Reading a nanobody interface with an alpha-glucosidase C-terminal domain-containing protein

The target, an Actinomycetes protein or possibly one domain of it, reads: MEPRPRRSHRRHLVRTRNGTRPPPAAGRTRVPAGDDPKCYALRRTSEDGKQTALRVYNFDSGAKNVTVDLTGTGIDTRQTPKDLYDGGKGPAIKGTKYTVSLPAYGFKILEVRAR

The starting binder, a 123-residue nanobody, reads: QVQLVESGGGLVQAGGSLRLSCAASGRTFDDYTMAWFRQAPGKEREFVAAVSFPGITNYADSVKGRFTISRDNAKNTVFLQMNSLKPEDTAVYYCAANRPGKPLFSPSDVSYWGQGTQVTVSS

A model of the two together, with the target as the first chain:
Amino acid sequence: MEPRPRRSHRRHLVRTRNGTRPPPAAGRTRVPAGDDPKCYALRRTSEDGKQTALRVYNFDSGAKNVTVDLTGTGIDTRQTPKDLYDGGKGPAIKGTKYTVSLPAYGFKILEVRAR
Amino acid sequence: QVQLVESGGGLVQAGGSLRLSCAASGRTFDDYTMAWFRQAPGKEREFVAAVSFPGITNYADSVKGRFTISRDNAKNTVFLQMNSLKPEDTAVYYCAANRPGKPLFSPSDVSYWGQGTQVTVSS
Repeated sequence: MEPRPRRSHRRHLVRTRNGTRPPPAAGRTRVPAGDDPKCYALRRTSEDGKQTALRVYNFDSGAKNVTVDLTGTGIDTRQTPKDLYDGGKGPAIKGTKYTVSLPAYGFKILEVRAR
Repeated sequence: QVQLVESGGGLVQAGGSLRLSCAASGRTFDDYTMAWFRQAPGKEREFVAAVSFPGITNYADSVKGRFTISRDNAKNTVFLQMNSLKPEDTAVYYCAANRPGKPLFSPSDVSYWGQGTQVTVSS
């Protein structure tokens, strides 16, 4: 008899209990964005550690849905990021797999909370 | 701001090779997409090649397989290796830079231009 994981609230609480996590390292860290060689994503953190951006790029001439894997990135996986380039809000992050629809040569630069 | 200085142009026989360099100075080089454009006499400036900050490349169809763009972020330098040169490659070659993720296929979207270096390919 194995109970189903009841851990969505506990996973949130566990991450909140790890809320004293060190800030993400300054600089640029690649974030996996699937196998497409023309797609790219990275986490960029300010030198003081207080601002974190997720940048997602489509360097191809065709429009793409770019799915990034936020596992291990230190990015809070439940938030609606601020769109730093175009203003307003980016698509909501609702888990470790995050999909951004980008036109040809499109990109998003999103301000995100670190966990 | 960014300043771009090209070098390496010159006169070369058809079938020959040249390597162009573009030295960038000023602010952050490694966030920018770098590109080469060219302009032959009487023609509009046209896209040749681009390399984004993570190293992803794009080429005009007319140069694919013959030209290779690369960058050295430690030296803030972009290169264009031009092989199998043809007389139709004769042009002034311009280094260009644009902000991350912005297209570099239109001259009107370019943030910074170099002053150009002449390439002449004789038959």

Numbering is sequential along each chain, and every mutation is in the binder. All structures and binding effects here are computed; none is measured.

The site is an aromatic surface edged with positive charge. The binder's CDR1 faces target Arg28, Arg44 and Arg55. CDR2 lies against target Lys38, Tyr40, Leu42, Tyr57 and Phe59, while CDR3 reaches Tyr57 and Tyr105. The starting design is our first baseline.

1. Take isoleucine in place of Ser52, tyrosine in place of Phe53, glutamine in place of Thr57 and proline in place of Gly101. Ser52 rests on target Phe59, Phe53 on Tyr40, Leu42 and Tyr57; Thr57 hydrogen-bonds to Lys38 through backbone, and Gly101 grazes the aromatics. Is predicted binding tightened or loosened? Greatly loosened. No reliable pose emerges; added bulk may crowd the aromatic surface.

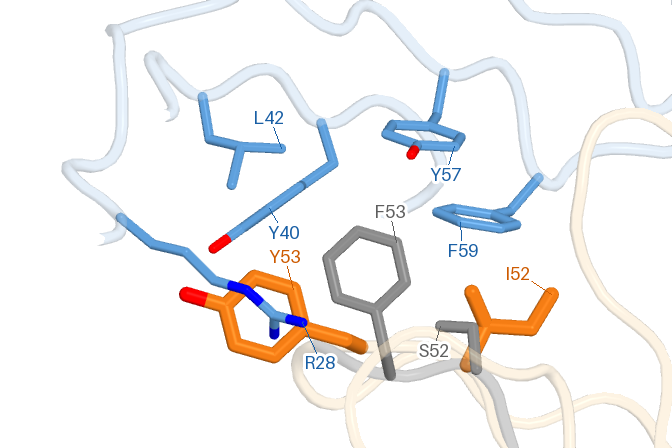
Tyr53 and Ile52 overlaid on the earlier pose near target Tyr40, Tyr57 and Phe59, with old side chains gray, new ones orange and target residues blue. In every panel, a dashed line is a polar contact in that particular model; the text goes by what most predictions agree on, which may be fewer bonds.

2. Try glycine in place of Ser52, arginine in place of Ile56, serine in place of Asn58 and lysine in place of Pro103. The originals touch target Phe59, Lys38 with Phe59, Lys38, and Tyr105, respectively. Is this a predicted improvement or regression? A large regression, with no trustworthy placement. Extra positive charge probably suits this basic target poorly.

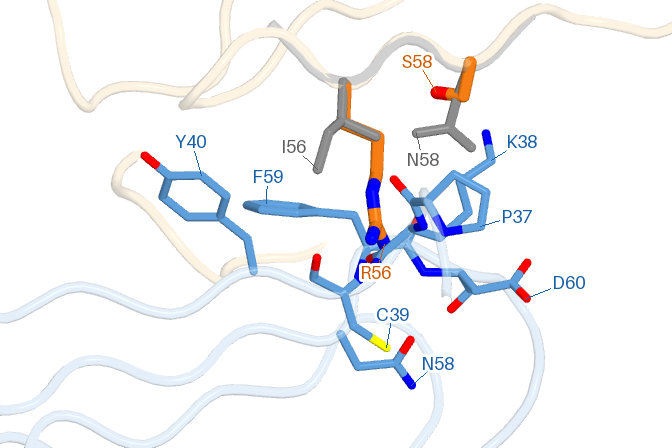
Arg56 and Ser58 overlaid on the earlier pose near target Lys38 and Phe59.

3. Consider isoleucine in place of Asp30, asparagine in place of Ser52, arginine in place of Asn58 and alanine in place of Pro103. Asp30 salt-bridges target Arg28; the others meet Phe59, Lys38 and Tyr105 in turn. Would this variant be expected to bind less well? Yes, far less well. Its position is unresolved, and arginine might repel target Lys38.

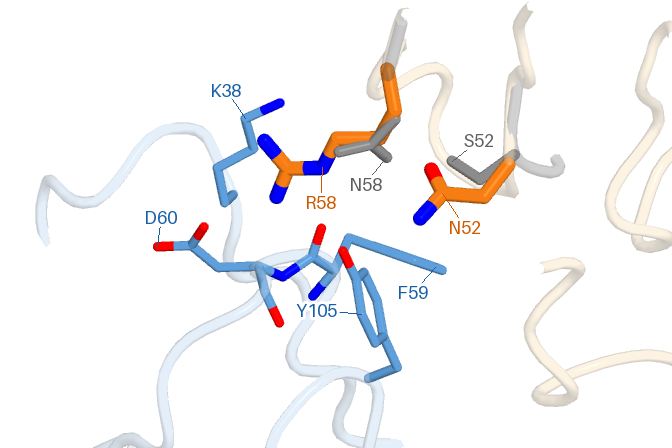
Arg58 and Asn52 overlaid on the earlier pose near target Lys38 and Phe59.

4. Put threonine in place of Asp30, alanine in place of Phe53 and glutamate in place of Phe105, which currently engage target Arg28, the Tyr40 patch and Tyr105. Would the modelled complex be more or less stable? Much less stable, without a dependable pose. Removing two rings and a salt-bridging acid plausibly costs too much contact.

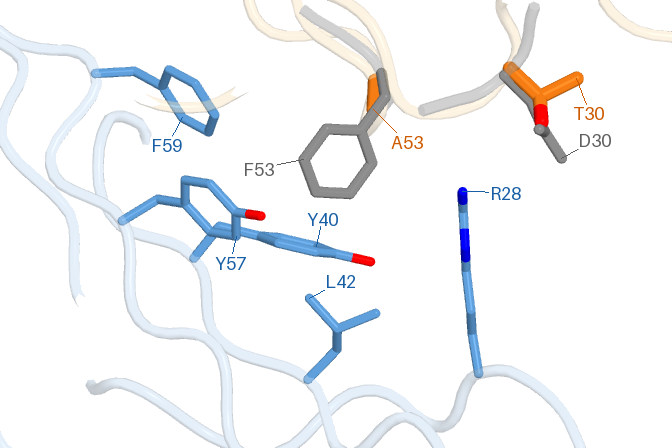
Ala53 and Thr30 overlaid on the earlier pose near target Arg28, Tyr40 and Tyr57.

5. Now take methionine in place of both Phe53 and Ile56, and tryptophan in place of Phe105. These pack around target Tyr40, Phe59 and Tyr105. Is computed binding tightened or loosened? Loosened, by the look of it, and the pose is uncertain. All three stay hydrophobic, so shape may matter too.

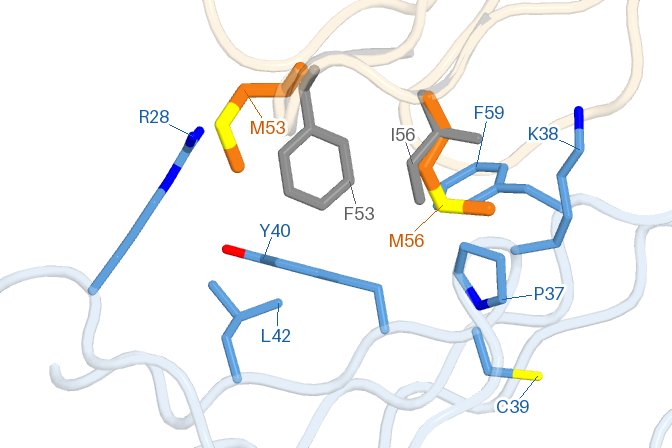
Met53 and Met56 overlaid on the earlier pose near target Lys38, Tyr40 and Phe59.

6. Consider glutamate in place of Asp31, alanine in place of Pro100, isoleucine in place of Lys102 and aspartate in place of Ser111. Asp31 salt-bridges target Arg28, Arg44 and Arg55, Pro100 packs against Tyr57, Lys102 skims Tyr85 and Phe107, and Ser111 has no lasting partner. Improvement or regression in predicted binding? A large improvement, and all four enter the baseline.

The binder shifts. Glu31 bridges only target Arg44 and leans on Arg28, Ala100 gains a backbone hydrogen bond to Tyr57, Ile102 packs against Tyr85 and Phe107, and Asp111 brushes His9. Binder Arg27 approaches target Arg21, while the Lys38 hydrogen bonds and Phe53's Tyr40 contact disappear. Alanine frees a backbone NH that proline lacks, and isoleucine suits aromatic neighbours; either could help, but neither is tested alone.

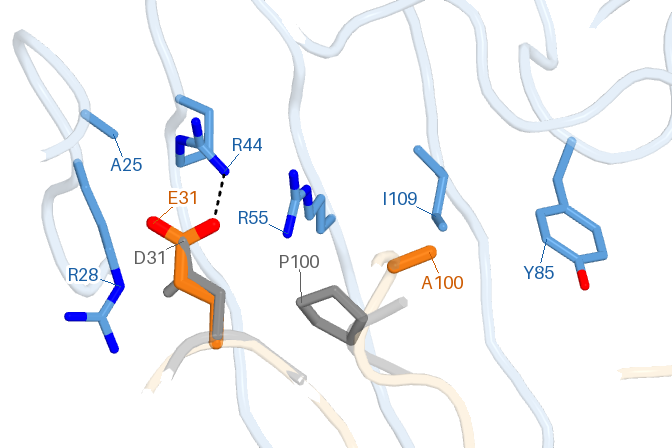
Glu31 and Ala100 near target Arg28, Arg44 and Tyr85, with the old binder overlaid on the new pose.

7. Try leucine in place of Ile56, alanine in place of Gly101 and isoleucine in place of Ser106. Ile56 lies on target Lys38 and Phe59, Gly101 grazes Tyr57 and Phe59, and Ser106 has no regular contact. Is weaker binding predicted? Yes, far weaker, with no settled pose. The contacts leave this unexplained, though CDR3 may need glycine's flexibility.

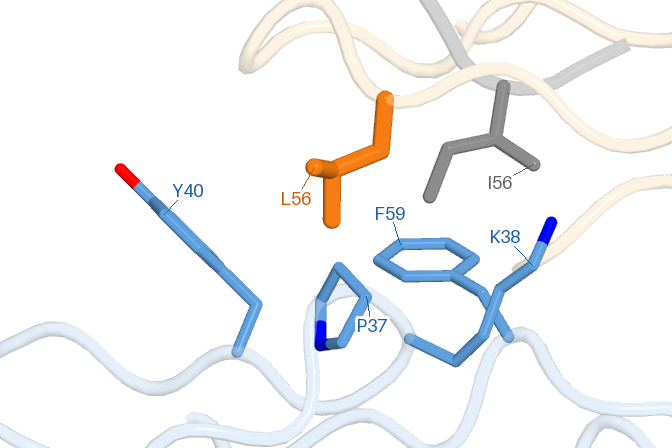
Leu56 near target Lys38, Tyr40 and Phe59.

8. Put histidine in place of Arg27, valine in place of Pro103, aspartate in place of Phe105 and leucine in place of Ser106. Arg27 adjoins target Arg21, Pro103 touches Phe59 and Tyr105, Phe105 touches Tyr105, and Ser106 is unengaged. Is the predicted complex more or less stable? Much less stable. In a shifted pose, His27 loses contact, Val103 keeps proline's partners, Asp105 salt-bridges target Arg4 and Leu106 brushes Arg7. Losing proline's rigidity may outweigh the new charge pair.

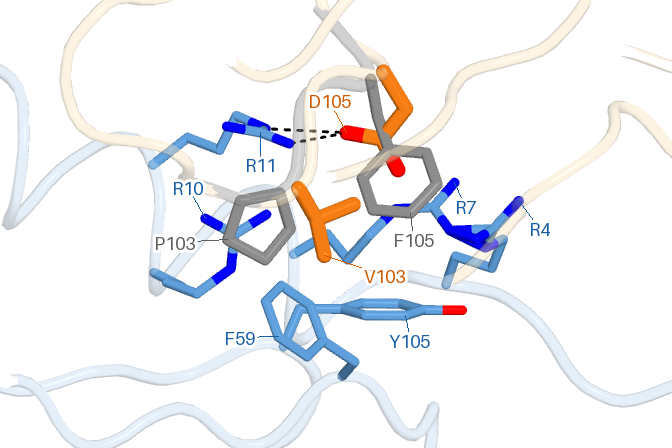
Val103 and Asp105 near target Arg4, Phe59 and Tyr105, with the old binder overlaid on the new pose.

9. Take methionine in place of each of Ser52, Asn58 and Ile102, with tyrosine in place of Asp111. Ser52 meets target Phe59 and Ile102 meets Tyr85 and Phe107; Asn58 and Asp111 only skim Tyr105 and His9. Is modelled binding tightened or loosened? Sharply loosened, and no convincing pose forms. The longer side chains may fit poorly.

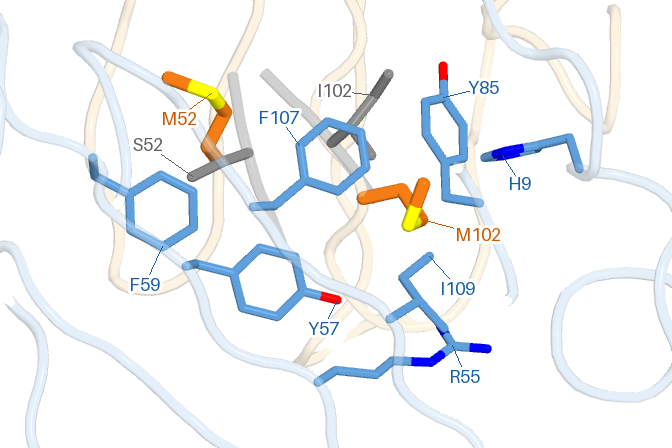
Met102 and Met52 near target Phe59, Tyr85 and Phe107.

10. Consider proline in place of Ser106, tyrosine in place of Asp109 and serine in place of Asp111. Ser106 is free, Asp109 lies against target Arg4, and Asp111 grazes His9. Is an improvement or a regression expected? A large regression. None of the replacements holds a contact. The binder moves, recovering its early Lys38 and Tyr40 contacts but losing Ala100's bond to target Tyr57. The two acids may have helped position CDR3.

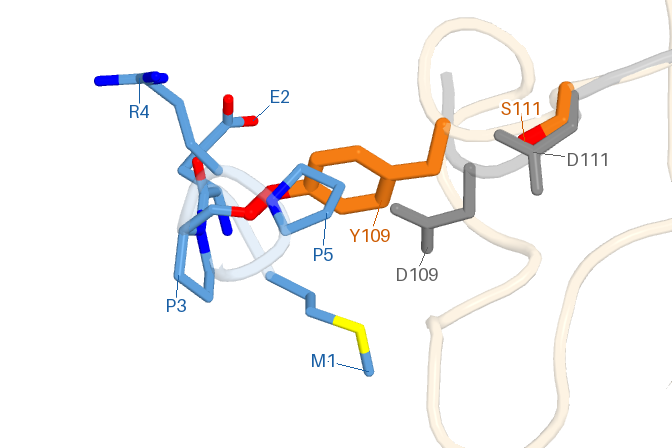
Tyr109 and Ser111 with target Pro3, Arg4 and Pro5, the old binder overlaid on the new pose.

11. Try tyrosine in place of Arg99, glutamate in place of Ile102, arginine in place of Ser108 and asparagine in place of Asp109. Only Ile102, on target Tyr85 and Phe107, and Asp109, on Arg4, have steady partners. Would computed binding be weaker? Yes, much weaker. The pose changes: Tyr99 hydrogen-bonds to target Arg55, Glu102 bonds to Tyr85 while touching Phe107, and Arg108 and Asn109 brush Arg6. The new bonds may not repay putting a charge against aromatic rings.

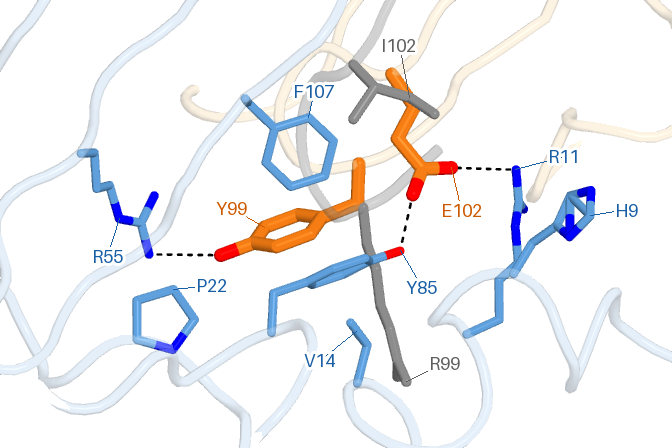
Glu102 and Tyr99 near target Arg55, Tyr85 and Phe107.

12. Put isoleucine in place of Pro54, glutamine in place of Ile56 and leucine in place of Phe105. Pro54 touches target Tyr40 and Phe59, Ile56 touches Lys38 and Phe59, and Phe105 touches Tyr105. Would the modelled complex be more or less stable? More stable, and these three join the baseline.

Ile54 keeps proline's partners, Gln56 retains its packing and adds a hydrogen bond to target Lys38, and Leu105 loses steady contact. As the pose adjusts, Phe53 regains target Tyr40, binder Asn58 bonds to Tyr105, and Arg27 leaves Arg21. Glutamine plausibly suits lysine by matching both its nonpolar stem and polar tip, though the credit cannot be divided.

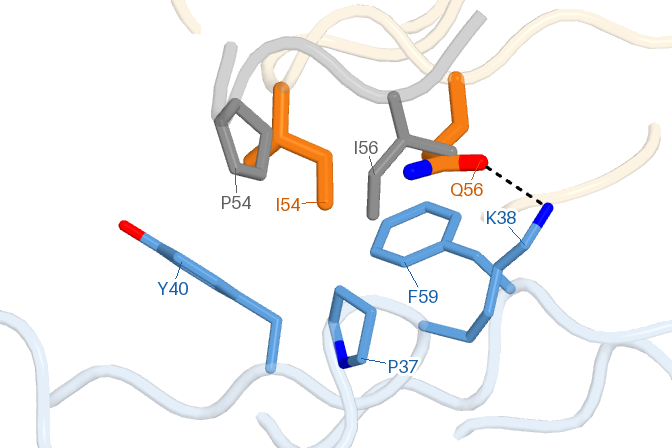
Gln56 and Ile54 near target Lys38, Tyr40 and Phe59.

13. Take phenylalanine in place of Gly26, leucine in place of Asn58, tryptophan in place of Asn98 and isoleucine in place of Pro103. Gly26 is unengaged, the asparagines hydrogen-bond to target Tyr105 and Tyr85, and Pro103 nestles among Tyr57, Phe59, Tyr105 and Phe107. Is predicted binding tightened or loosened? Greatly loosened, with no reliable placement. Lost hydrogen bonds and a disturbed proline fit are plausible causes.

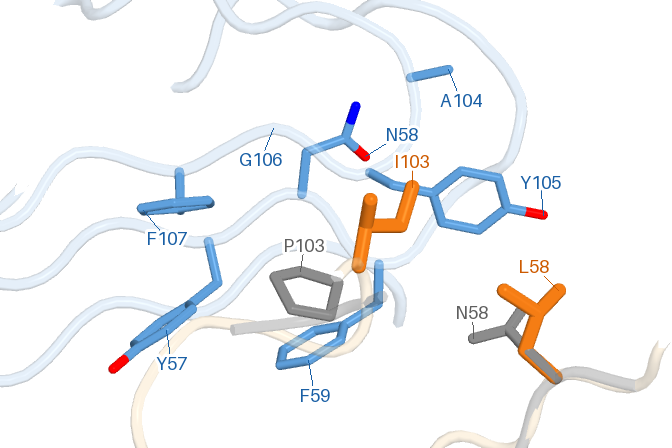
Ile103 and Leu58 overlaid on the earlier pose near target Tyr57, Phe59, Tyr105 and Phe107.

14. Consider lysine in place of Ser52, isoleucine in place of Leu104 and leucine in place of Asp109. The first two pack against target Phe59 and Tyr105; Asp109 now hydrogen-bonds to Tyr85. Is this a computed improvement or regression? A large regression, its pose unresolved. Leucine cannot supply that bond, and lysine adds probably unwelcome charge.

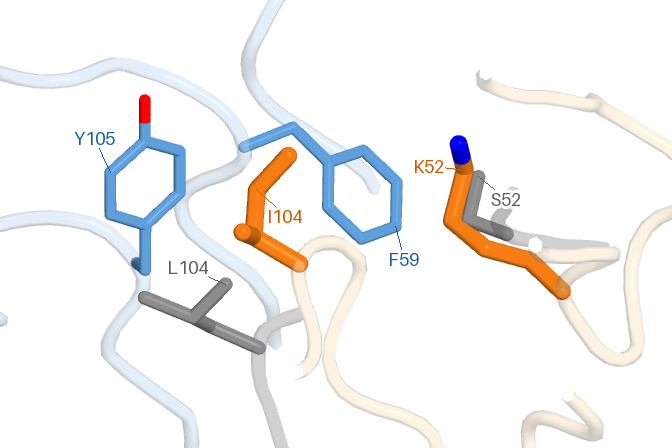
Lys52 and Ile104 near target Phe59 and Tyr105.

15. Try valine in place of Ser52, tyrosine in place of Val110 and threonine in place of Asp111. Ser52 meets target Phe59, Val110 makes a backbone hydrogen bond with Arg6, and Asp111 skims Arg6. Is weaker binding expected? Yes, far weaker, with no dependable pose. Both smaller and larger replacements of Ser52 accompany losses, hinting that serine itself matters, although it never changes alone.

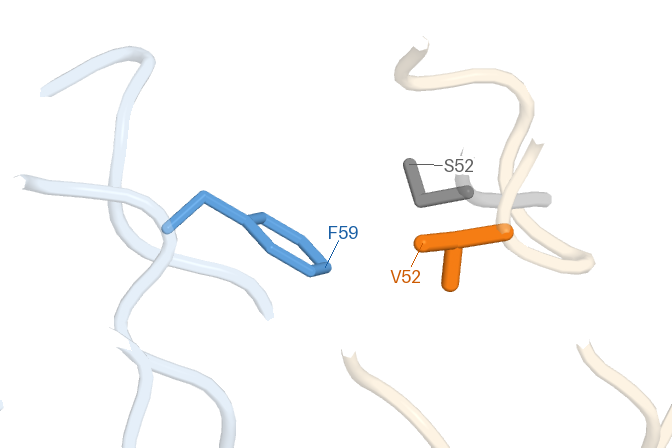
Val52 near target Phe59.

16. Put isoleucine in place of Phe53, methionine in place of Ile102 and tryptophan in place of Asp109. Phe53 spans target Tyr40, Leu42, Tyr57 and Phe59, Ile102 covers Tyr85 and Phe107, and Asp109 bonds to Tyr85. Is the computed complex more or less stable? Much less stable, and the binder cannot be placed with confidence. Position 53 may need phenylalanine's flat, wholly nonpolar ring.

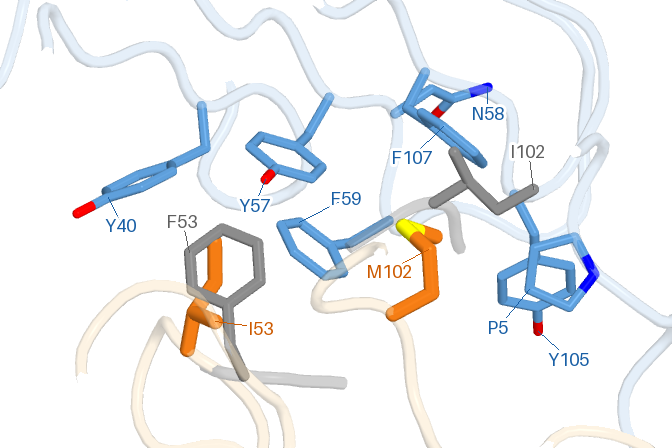
Ile53 and Met102 near target Tyr40, Tyr57, Phe59 and Phe107.

17. Take serine in place of both Asp30 and Asn98, aspartate in place of Glu31 and glycine in place of Asp111. Asp30 and Asp111 graze target Arg28 and Arg6, Glu31 engages Arg28 and Arg44, and Asn98 bonds to Tyr85. Is modelled binding tightened or loosened? Sharply loosened. Ser30 gains a backbone bond to target Arg28 and Asp31 salt-bridges Arg28 and Arg44, but Ser98 and Gly111 make no steady contact. The shifted binder also loses contacts with target Tyr57, Tyr85 and Tyr105, which may matter more than the extra salt bridge.

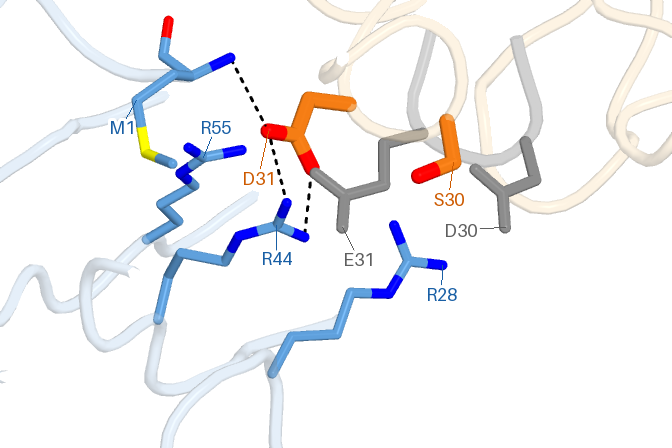
Asp31 and Ser30 near target Arg28, Arg44 and Arg55.

18. Consider valine in place of Ile54, isoleucine in place of Gln56, proline in place of Ala100 and lysine in place of Ile102. The first pair covers target Lys38, Tyr40 and Phe59, the second Tyr57, Tyr85 and Phe107. Is an improvement or a regression predicted? A large regression. The pose moves; Val54 keeps its partners, but Ile56 lacks the bond to target Lys38, Pro100 loses contact and Lys102 retains only Phe107. These losses probably outweigh Glu31's added bridge to target Arg55.

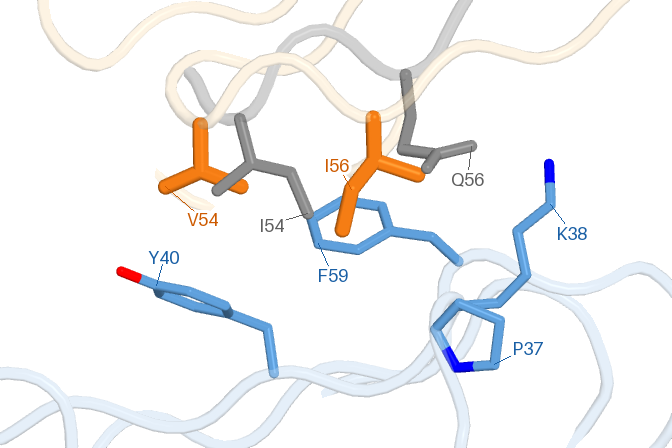
Ile56 and Val54 near target Lys38, Tyr40 and Phe59.

The best design is variant 12, carrying Glu31, Ile54, Gln56, Ala100, Ile102, Leu105 and Asp111. It is predicted to bind far better than the start, with moderate confidence in its interface. Its sequence is: QVQLVESGGGLVQAGGSLRLSCAASGRTFDEYTMAWFRQAPGKEREFVAAVSFIGQTNYADSVKGRFTISRDNAKNTVFLQMNSLKPEDTAVYYCAANRAGIPLLSPSDVDYWGQGTQVTVSS

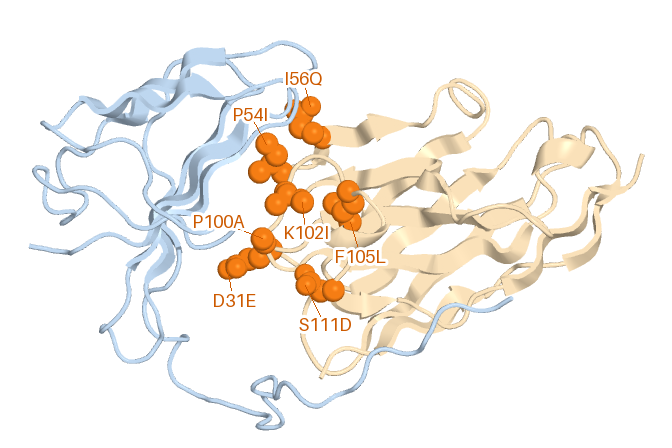
The final complex, with the target pale blue, the binder pale orange and side chains that differ from the start as orange spheres.

What does this target want? The predictions favor nonpolar packing across its aromatic surface: binder Phe53 and Ile54 around target Tyr40 and Phe59, Ile102 against Tyr85 and Phe107, and Pro103 amid Tyr57, Phe59, Tyr105 and Phe107. They also favor small Ser52 beside target Phe59 and Ala100, whose backbone can bond to Tyr57.

Around that core, the favored side chains are polar or acidic: binder Glu31 for target Arg44, Gln56 for Lys38, Asn58 for Tyr105, and Asn98 and Asp109 for Tyr85. The predictions argue against adding positive charge, stripping acids from CDR3, replacing Ser52, Phe53 or Pro103, and trading aromatic packing for extra salt bridges. Because mutations always come in groups, each preference for a single position remains an inference.